A nanobody against a tail fiber assembly protein

The target was a tail fiber assembly protein from Enterobacteriaceae.

Target sequence: MKYYFLDGAFYIDGLNNHIPDNAIEISSDEYHRLFDGQANGKIISAGNDGHPVLQEPIGLTREEEVARGEQKKQSLIDSAMQSISVLQMKLLAGRMLTDAETTRLNAVLDYIDAVQVIDTSTAPDINWPDFPVV

Starting nanobody, numbered sequentially along its chain: EVQLVESGGGLVQPGGSLRLSCAASGYTGSIILAGWYRQAPGKGREFVAAIDSGGRTHYADSVKGRFTISRDNSKNTVYLQMNSLRAEDTAVYYCAALARGKGFYSYWGQGTQVTVSS

In silico complex, binder last:
Amino acid sequence: MKYYFLDGAFYIDGLNNHIPDNAIEISSDEYHRLFDGQANGKIISAGNDGHPVLQEPIGLTREEEVARGEQKKQSLIDSAMQSISVLQMKLLAGRMLTDAETTRLNAVLDYIDAVQVIDTSTAPDINWPDFPVV
Amino acid sequence: EVQLVESGGGLVQPGGSLRLSCAASGYTGSIILAGWYRQAPGKGREFVAAIDSGGRTHYADSVKGRFTISRDNSKNTVYLQMNSLRAEDTAVYYCAALARGKGFYSYWGQGTQVTVSS
Repeated sequence: MKYYFLDGAFYIDGLNNHIPDNAIEISSDEYHRLFDGQANGKIISAGNDGHPVLQEPIGLTREEEVARGEQKKQSLIDSAMQSISVLQMKLLAGRMLTDAETTRLNAVLDYIDAVQVIDTSTAPDINWPDFPVV
Repeated sequence: EVQLVESGGGLVQPGGSLRLSCAASGYTGSIILAGWYRQAPGKGREFVAAIDSGGRTHYADSVKGRFTISRDNSKNTVYLQMNSLRAEDTAVYYCAALARGKGFYSYWGQGTQVTVSS
């Protein structure tokens, strides 16, 4: 199939009824690469010569990246705390946990400790620990 | 070891307010959950409210909207603000804490009396 691009629109010979006279022909490989880039969060734009190009979305400021990192940190801690709240309440009430429940409680508490000490000043390049599956 | 000392109990009219405090001492950094229980005459001990190390709060249905648990980590103190008090809130209020060390341990205060009466 032949692919064409004009002013942000794609046209396919044999599928579209009309292809603008000034549309630029692009290869099947370039068409596929552009849409793979878009699926991965990039923007397809017209370049200075009218050819389609991939661009990064407009980036966040450094302060905004750090704030997003702090929000994720708090969200992970809140979710982890919610997942163990019944186990903690059982213990406060003087009830016993099973061995499996105790193992899970300790694993989630260790996860929370690990998340708490993460330095968000390295945002967006933060390595978040995985939530325990036990 | 963790020690818990309650204060702020007393006599109050229906509709009134009290603020309970629970001061923790000893290995307080090990506390992962702290809260309040109460025991009325002739009744079993009843959960009131708790706050965990992440600030998540839990309330008994009977106190939701009237009581607020909070904490001040710099003072190692947990608070219970009790508003719109009713006669059925009359009880001894106990502070409790769950601590994590090599295992899990519960600690209790001696209690403070709250009396709601005309």

Every structure and outcome described here came from computational prediction, and none was measured.

The first variant carried R100W, in the binder's CDR3. R100 formed salt bridges with target D110 and D113, hydrogen bonded to N106, including its backbone, and lay against L109. Computed binding went down sharply. The variant could not be placed reliably on the target, probably because tryptophan has no charge to offer the two aspartates.

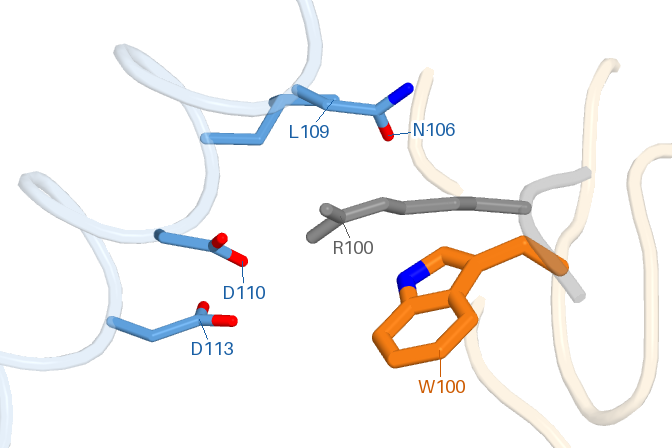
R100W overlaid on the earlier pose beside target N106, L109, D110 and D113, with the old side chain gray, the new one orange and the target blue. Each close-up shows one of several predicted models, with close polar atoms joined by dashes; the text follows the consensus of the predictions, so the two can differ.

I32K, S53I and F104W were made together. In the binder, I32 of CDR1 grazed target Q88 and L109, S53 of CDR2 grazed M81, and F104 of CDR3 sat against L91, L105, N106 and L109. The combination was a far poorer predicted binder, with no trustworthy pose. Tryptophan may have been too bulky for that largely leucine surface, but either of the other substitutions could have been responsible.

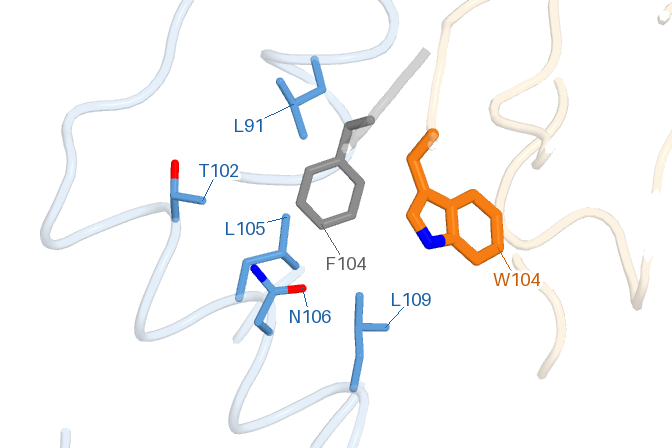
F104W overlaid on the earlier pose, with target L91, T102, L105, N106 and L109.

H58M replaced a CDR2 histidine that rested on target M89. Predicted binding was essentially unchanged, and the substitution was not kept. Methionine made the same contact, suggesting that covering M89 did not require a ring or a polar group.

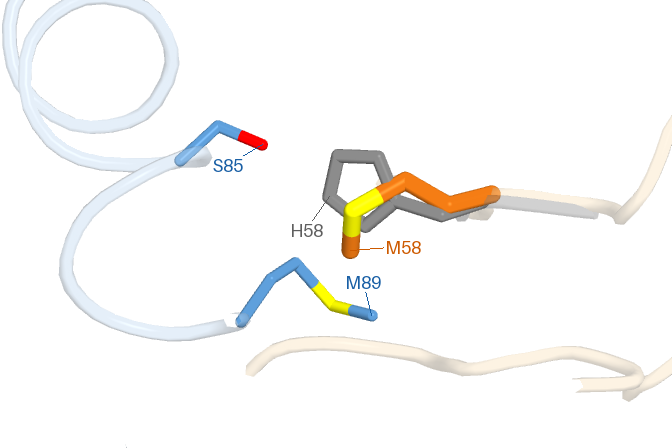
H58M with target S85 and M89.

F104L changed only the phenylalanine that met target L91, L105, N106 and L109. It was predicted to diminish binding greatly, and no dependable pose emerged. Leucine is also hydrophobic, so the site probably depended on the size and flat shape of the phenyl ring as well as its nonpolar character.

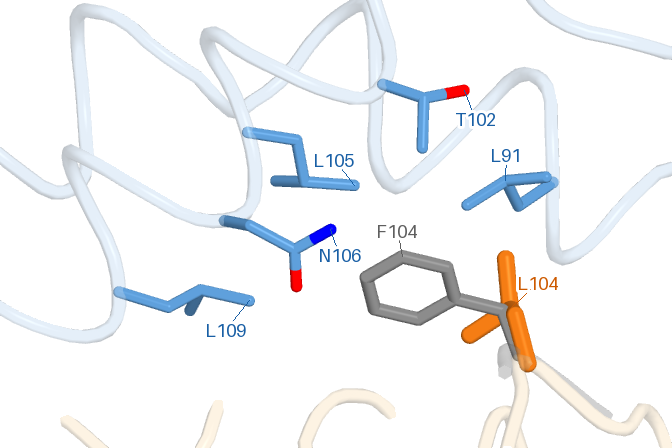
F104L overlaid on the earlier pose, with target L91, T102, L105, N106 and L109.

R100E reversed the charge of the binder residue paired with target D110 and D113. This variant was predicted to bind much more weakly. Its placement was uncertain, but a carboxylate facing two aspartates would be expected to replace attraction with repulsion.

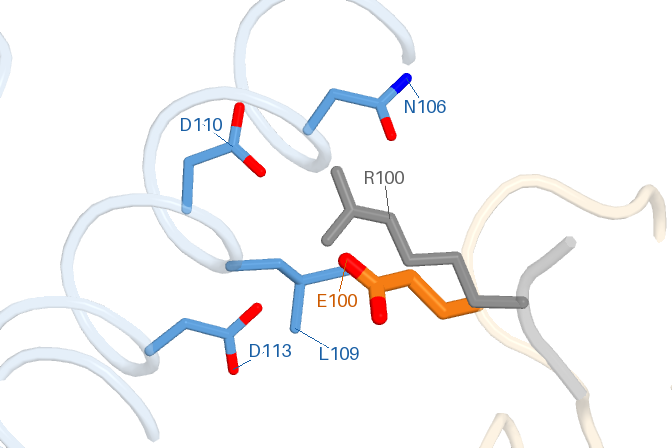
R100E overlaid on the earlier pose, with target N106, L109, D110 and D113.

R100K exchanged the same arginine, which linked target N106 with both aspartates, for the other strongly basic residue. Computed binding fell steeply, again without a reliable pose. Positive charge alone was evidently not enough. Arginine reaches farther than lysine, and its flat guanidinium group donates hydrogen bonds in several directions, which probably let it serve all these partners at once.

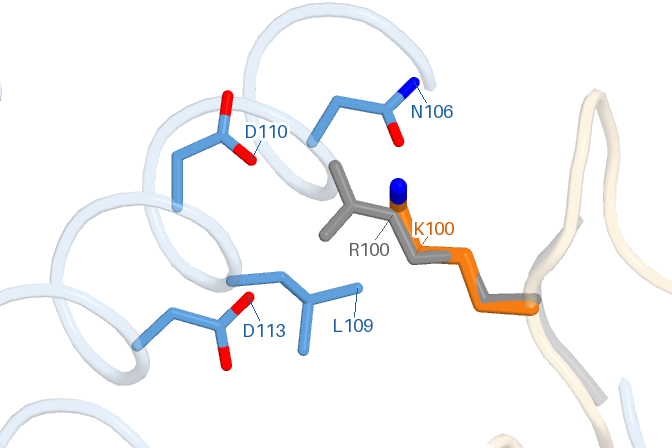
R100K with target N106, L109, D110 and D113.

F104V put a small, branched side chain in place of the binder's ring against target L91, L105, N106 and L109. The result was a much poorer predicted binder whose position on the target was unresolved. Like leucine, valine was probably unable to span the surface that phenylalanine covered.

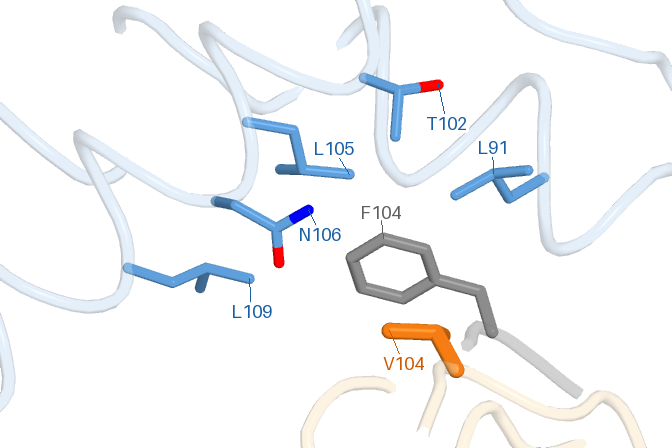
F104V overlaid on the earlier pose, with target L91, T102, L105, N106 and L109.

S106T added a methyl group to a CDR3 serine that only brushed target L91 and L92. The variant was predicted to bind more tightly and became the working design. Binder T106 hydrogen bonded to the backbone of L91 and settled against L92. The methyl probably supplied nonpolar contact while helping to hold the hydroxyl in a useful orientation.

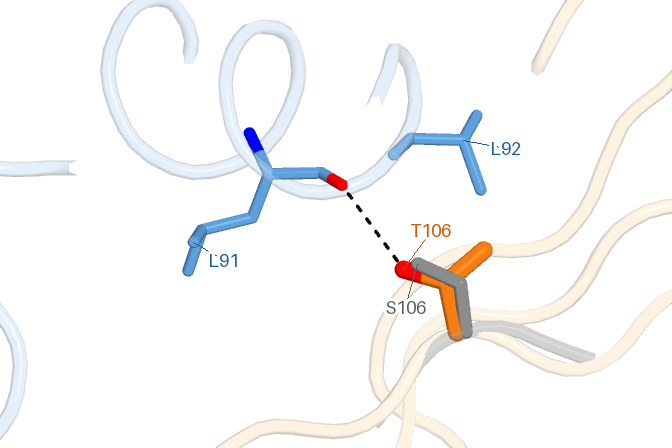
S106T with target L91 and L92.

R56S shortened a CDR2 arginine that lay along target Q82. Computed binding went down relative to the working design. Serine made no lasting contact with the target, presumably because it was too short to reach the glutamine.

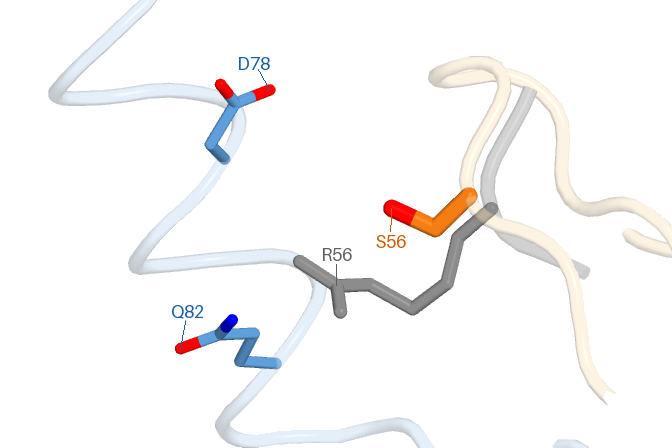
R56S with target D78 and Q82.

The next variant combined G29S and L33M in CDR1 with T57P in CDR2. Binder L33 contacted target Q88, M89 and L92, whereas G29 and T57 had no persistent contacts. Together the substitutions were predicted to boost binding, and all three joined T106 in the working design. M33 met the same target residues, while S29 and P57 still made no stable contact, so the contacts did not explain the gain. A better fit by the flexible methionine or stiffer loops could have contributed, but no substitution was tested alone.

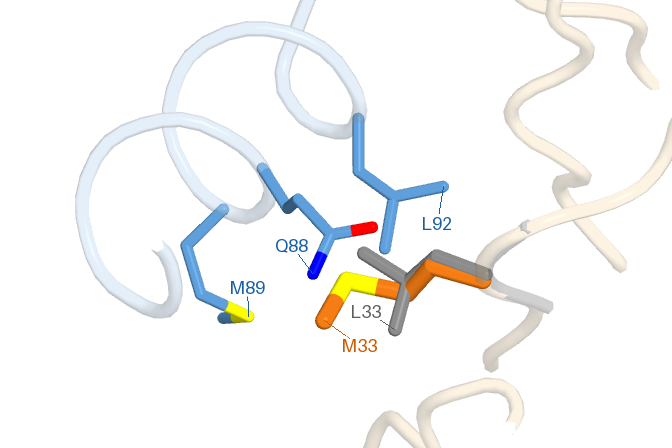
L33M with target Q88, M89 and L92.

G54I placed a hydrophobic side chain on a CDR2 glycine that scarcely reached target M81. Computed binding went up, and I54 entered the working design. It nestled against target I77 and M81, probably burying nonpolar surface that glycine had left open. Its neighbors adjusted as well: binder D52 gained contact with M81 and R56 hydrogen bonded to the backbone of target D78, while H58 lost a hydrogen bond to target S85.

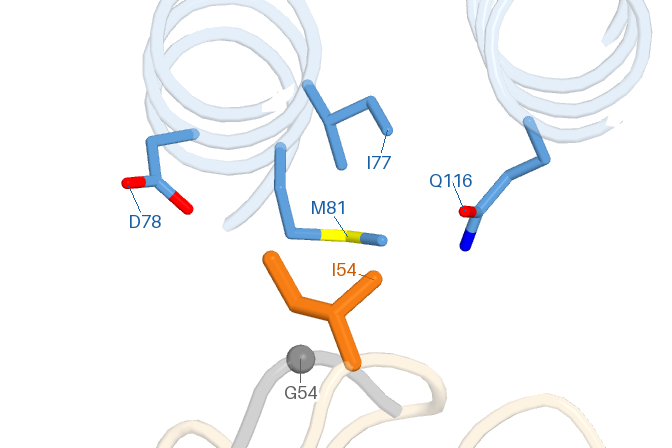
G54I with target I77, D78, M81 and Q116.

G101T altered a CDR3 glycine that had no regular contact with the target. The variant was predicted to bind about as well as the working design and was set aside. Threonine found no partner either, and the loop apparently tolerated a side chain here without profiting from it.

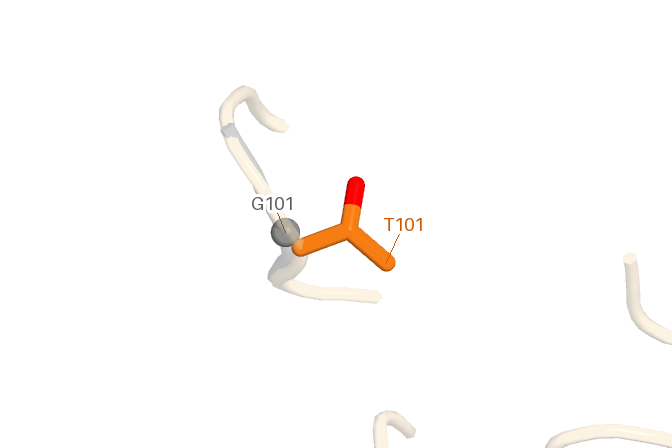
G101T, with no target residue close enough to be drawn.

D52Y, S53N and H58Y were introduced together in CDR2. Binder D52 leaned on target M81, S53 touched it lightly, and H58 rested on M89. Computed binding dropped substantially. There were new contacts nonetheless: Y52 met target M81, Q88 and L109 and hydrogen bonded to Q88, N53 hydrogen bonded to D113, and binder R56 formed a salt bridge with D78. However, Y58 left M89 and only skimmed Q88, I54 lost both I77 and M81, and R56 lost its bond to the D78 backbone. The larger side chains may have displaced the loop, giving up hydrophobic contacts worth more than those gained, though no one substitution could be blamed.

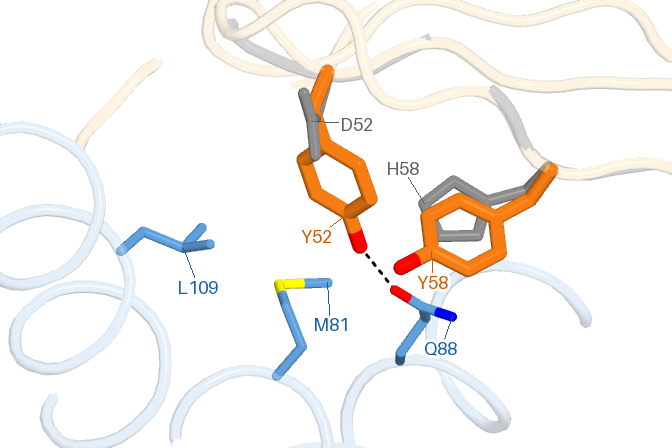
D52Y and H58Y with target M81, Q88 and L109, the earlier binder overlaid on the new pose.

Another variant carried D52E, R56K and T106I. In the working design, D52 contacted target M81, R56 hydrogen bonded to Q82 and the D78 backbone, and T106 hydrogen bonded to the L91 backbone while touching L92. The variant was predicted to bind far more weakly. E52 kept M81 and added hydrogen bonds to target S85 and Q88, but K56 only grazed Q82, and I106 lay against L91 and L92 without a hydrogen bond. Binder I54 also lost target I77, and binder A96 lost L92. These losses probably outweighed the new bonds, although the substitutions could not be judged separately.

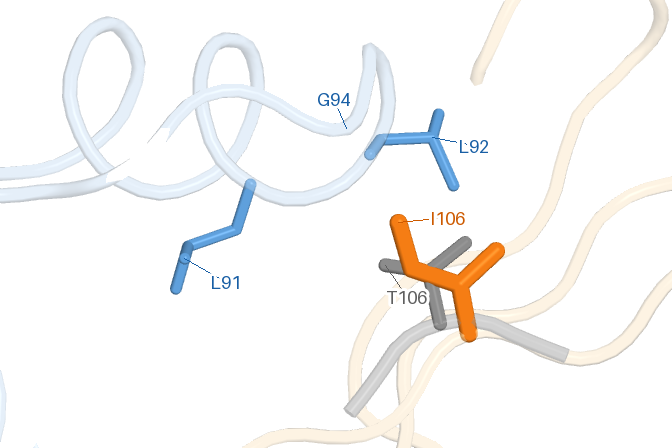
T106I with target L91, L92 and G94.

R100G removed the binder side chain that engaged target N106, L109, D110 and D113. It was predicted to diminish binding severely. Glycine held no contact and the nanobody shifted on the target. Since glycine adds neither bulk nor charge, this suggested that the arginine's own interactions anchored the pose.

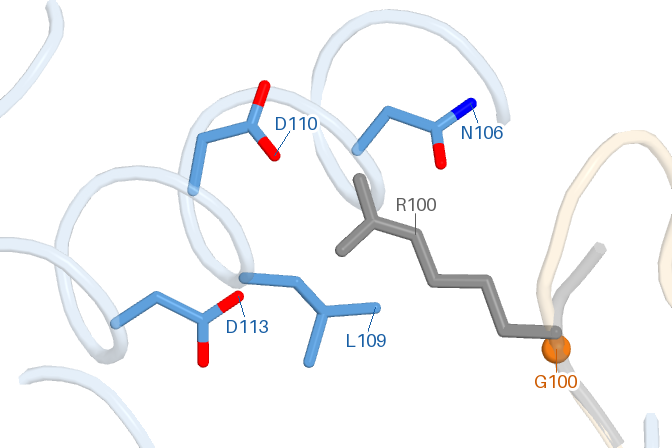
R100G with target N106, L109, D110 and D113.

A50P, R56K and T106S were combined in one variant. Binder A50, in CDR2, sat against target M89, R56 bonded to Q82 and the D78 backbone, and T106 engaged L91 and L92. This was a far poorer predicted binder, and no credible pose was found. Serine reversed an earlier gain, lysine may have lost the arginine's hydrogen bonds, and proline may have distorted the backbone, but their shares of the loss were unknown.

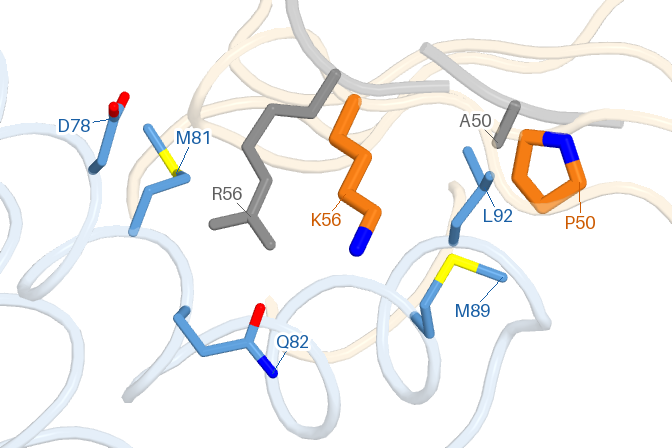
R56K and A50P overlaid on the earlier pose, with target D78, M81, Q82, M89 and L92.

The best design overall carried G29S, L33M, G54I, T57P and S106T. It was predicted to bind much more tightly than the starting nanobody, and its interface was modelled with confidence.

Final sequence: EVQLVESGGGLVQPGGSLRLSCAASGYTSSIIMAGWYRQAPGKGREFVAAIDSIGRPHYADSVKGRFTISRDNSKNTVYLQMNSLRAEDTAVYYCAALARGKGFYTYWGQGTQVTVSS

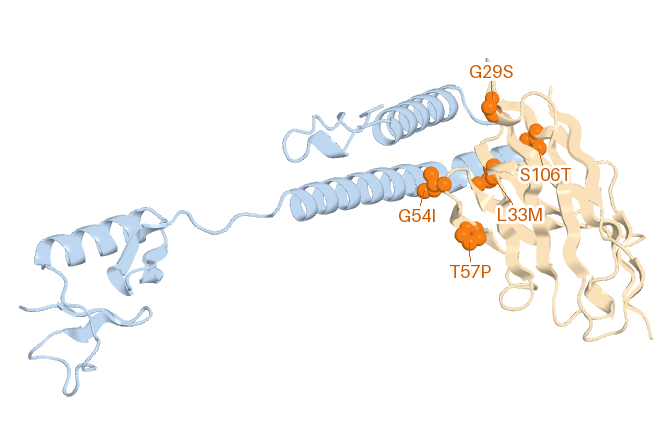
The whole final complex, with the target pale blue, the binder pale orange and the side chains that differ from the start as orange spheres.

On this helical target, the predictions favored two exact anchors in the binder's CDR3: arginine at 100, joining target N106, D110 and D113, and phenylalanine at 104, covering L91, L105 and L109. Around target M89 and L92 they favored a largely nonpolar surface, supplied by binder M33, A50, A96, L98 and the framework residues Y37 and F47, although these were not tested individually. Binder position 106 did best with threonine, which combined a backbone hydrogen bond with hydrophobic contact. In CDR2, the predictions favored a hydrophobic side chain at 54 for target I77 and M81, and the reach of arginine at 56 for Q82 and D78, while 58 accepted histidine or methionine. They argued against replacing either anchor, even with a similar residue, against shortening R56, and against adding polar contacts at the expense of existing hydrophobic packing and backbone hydrogen bonds.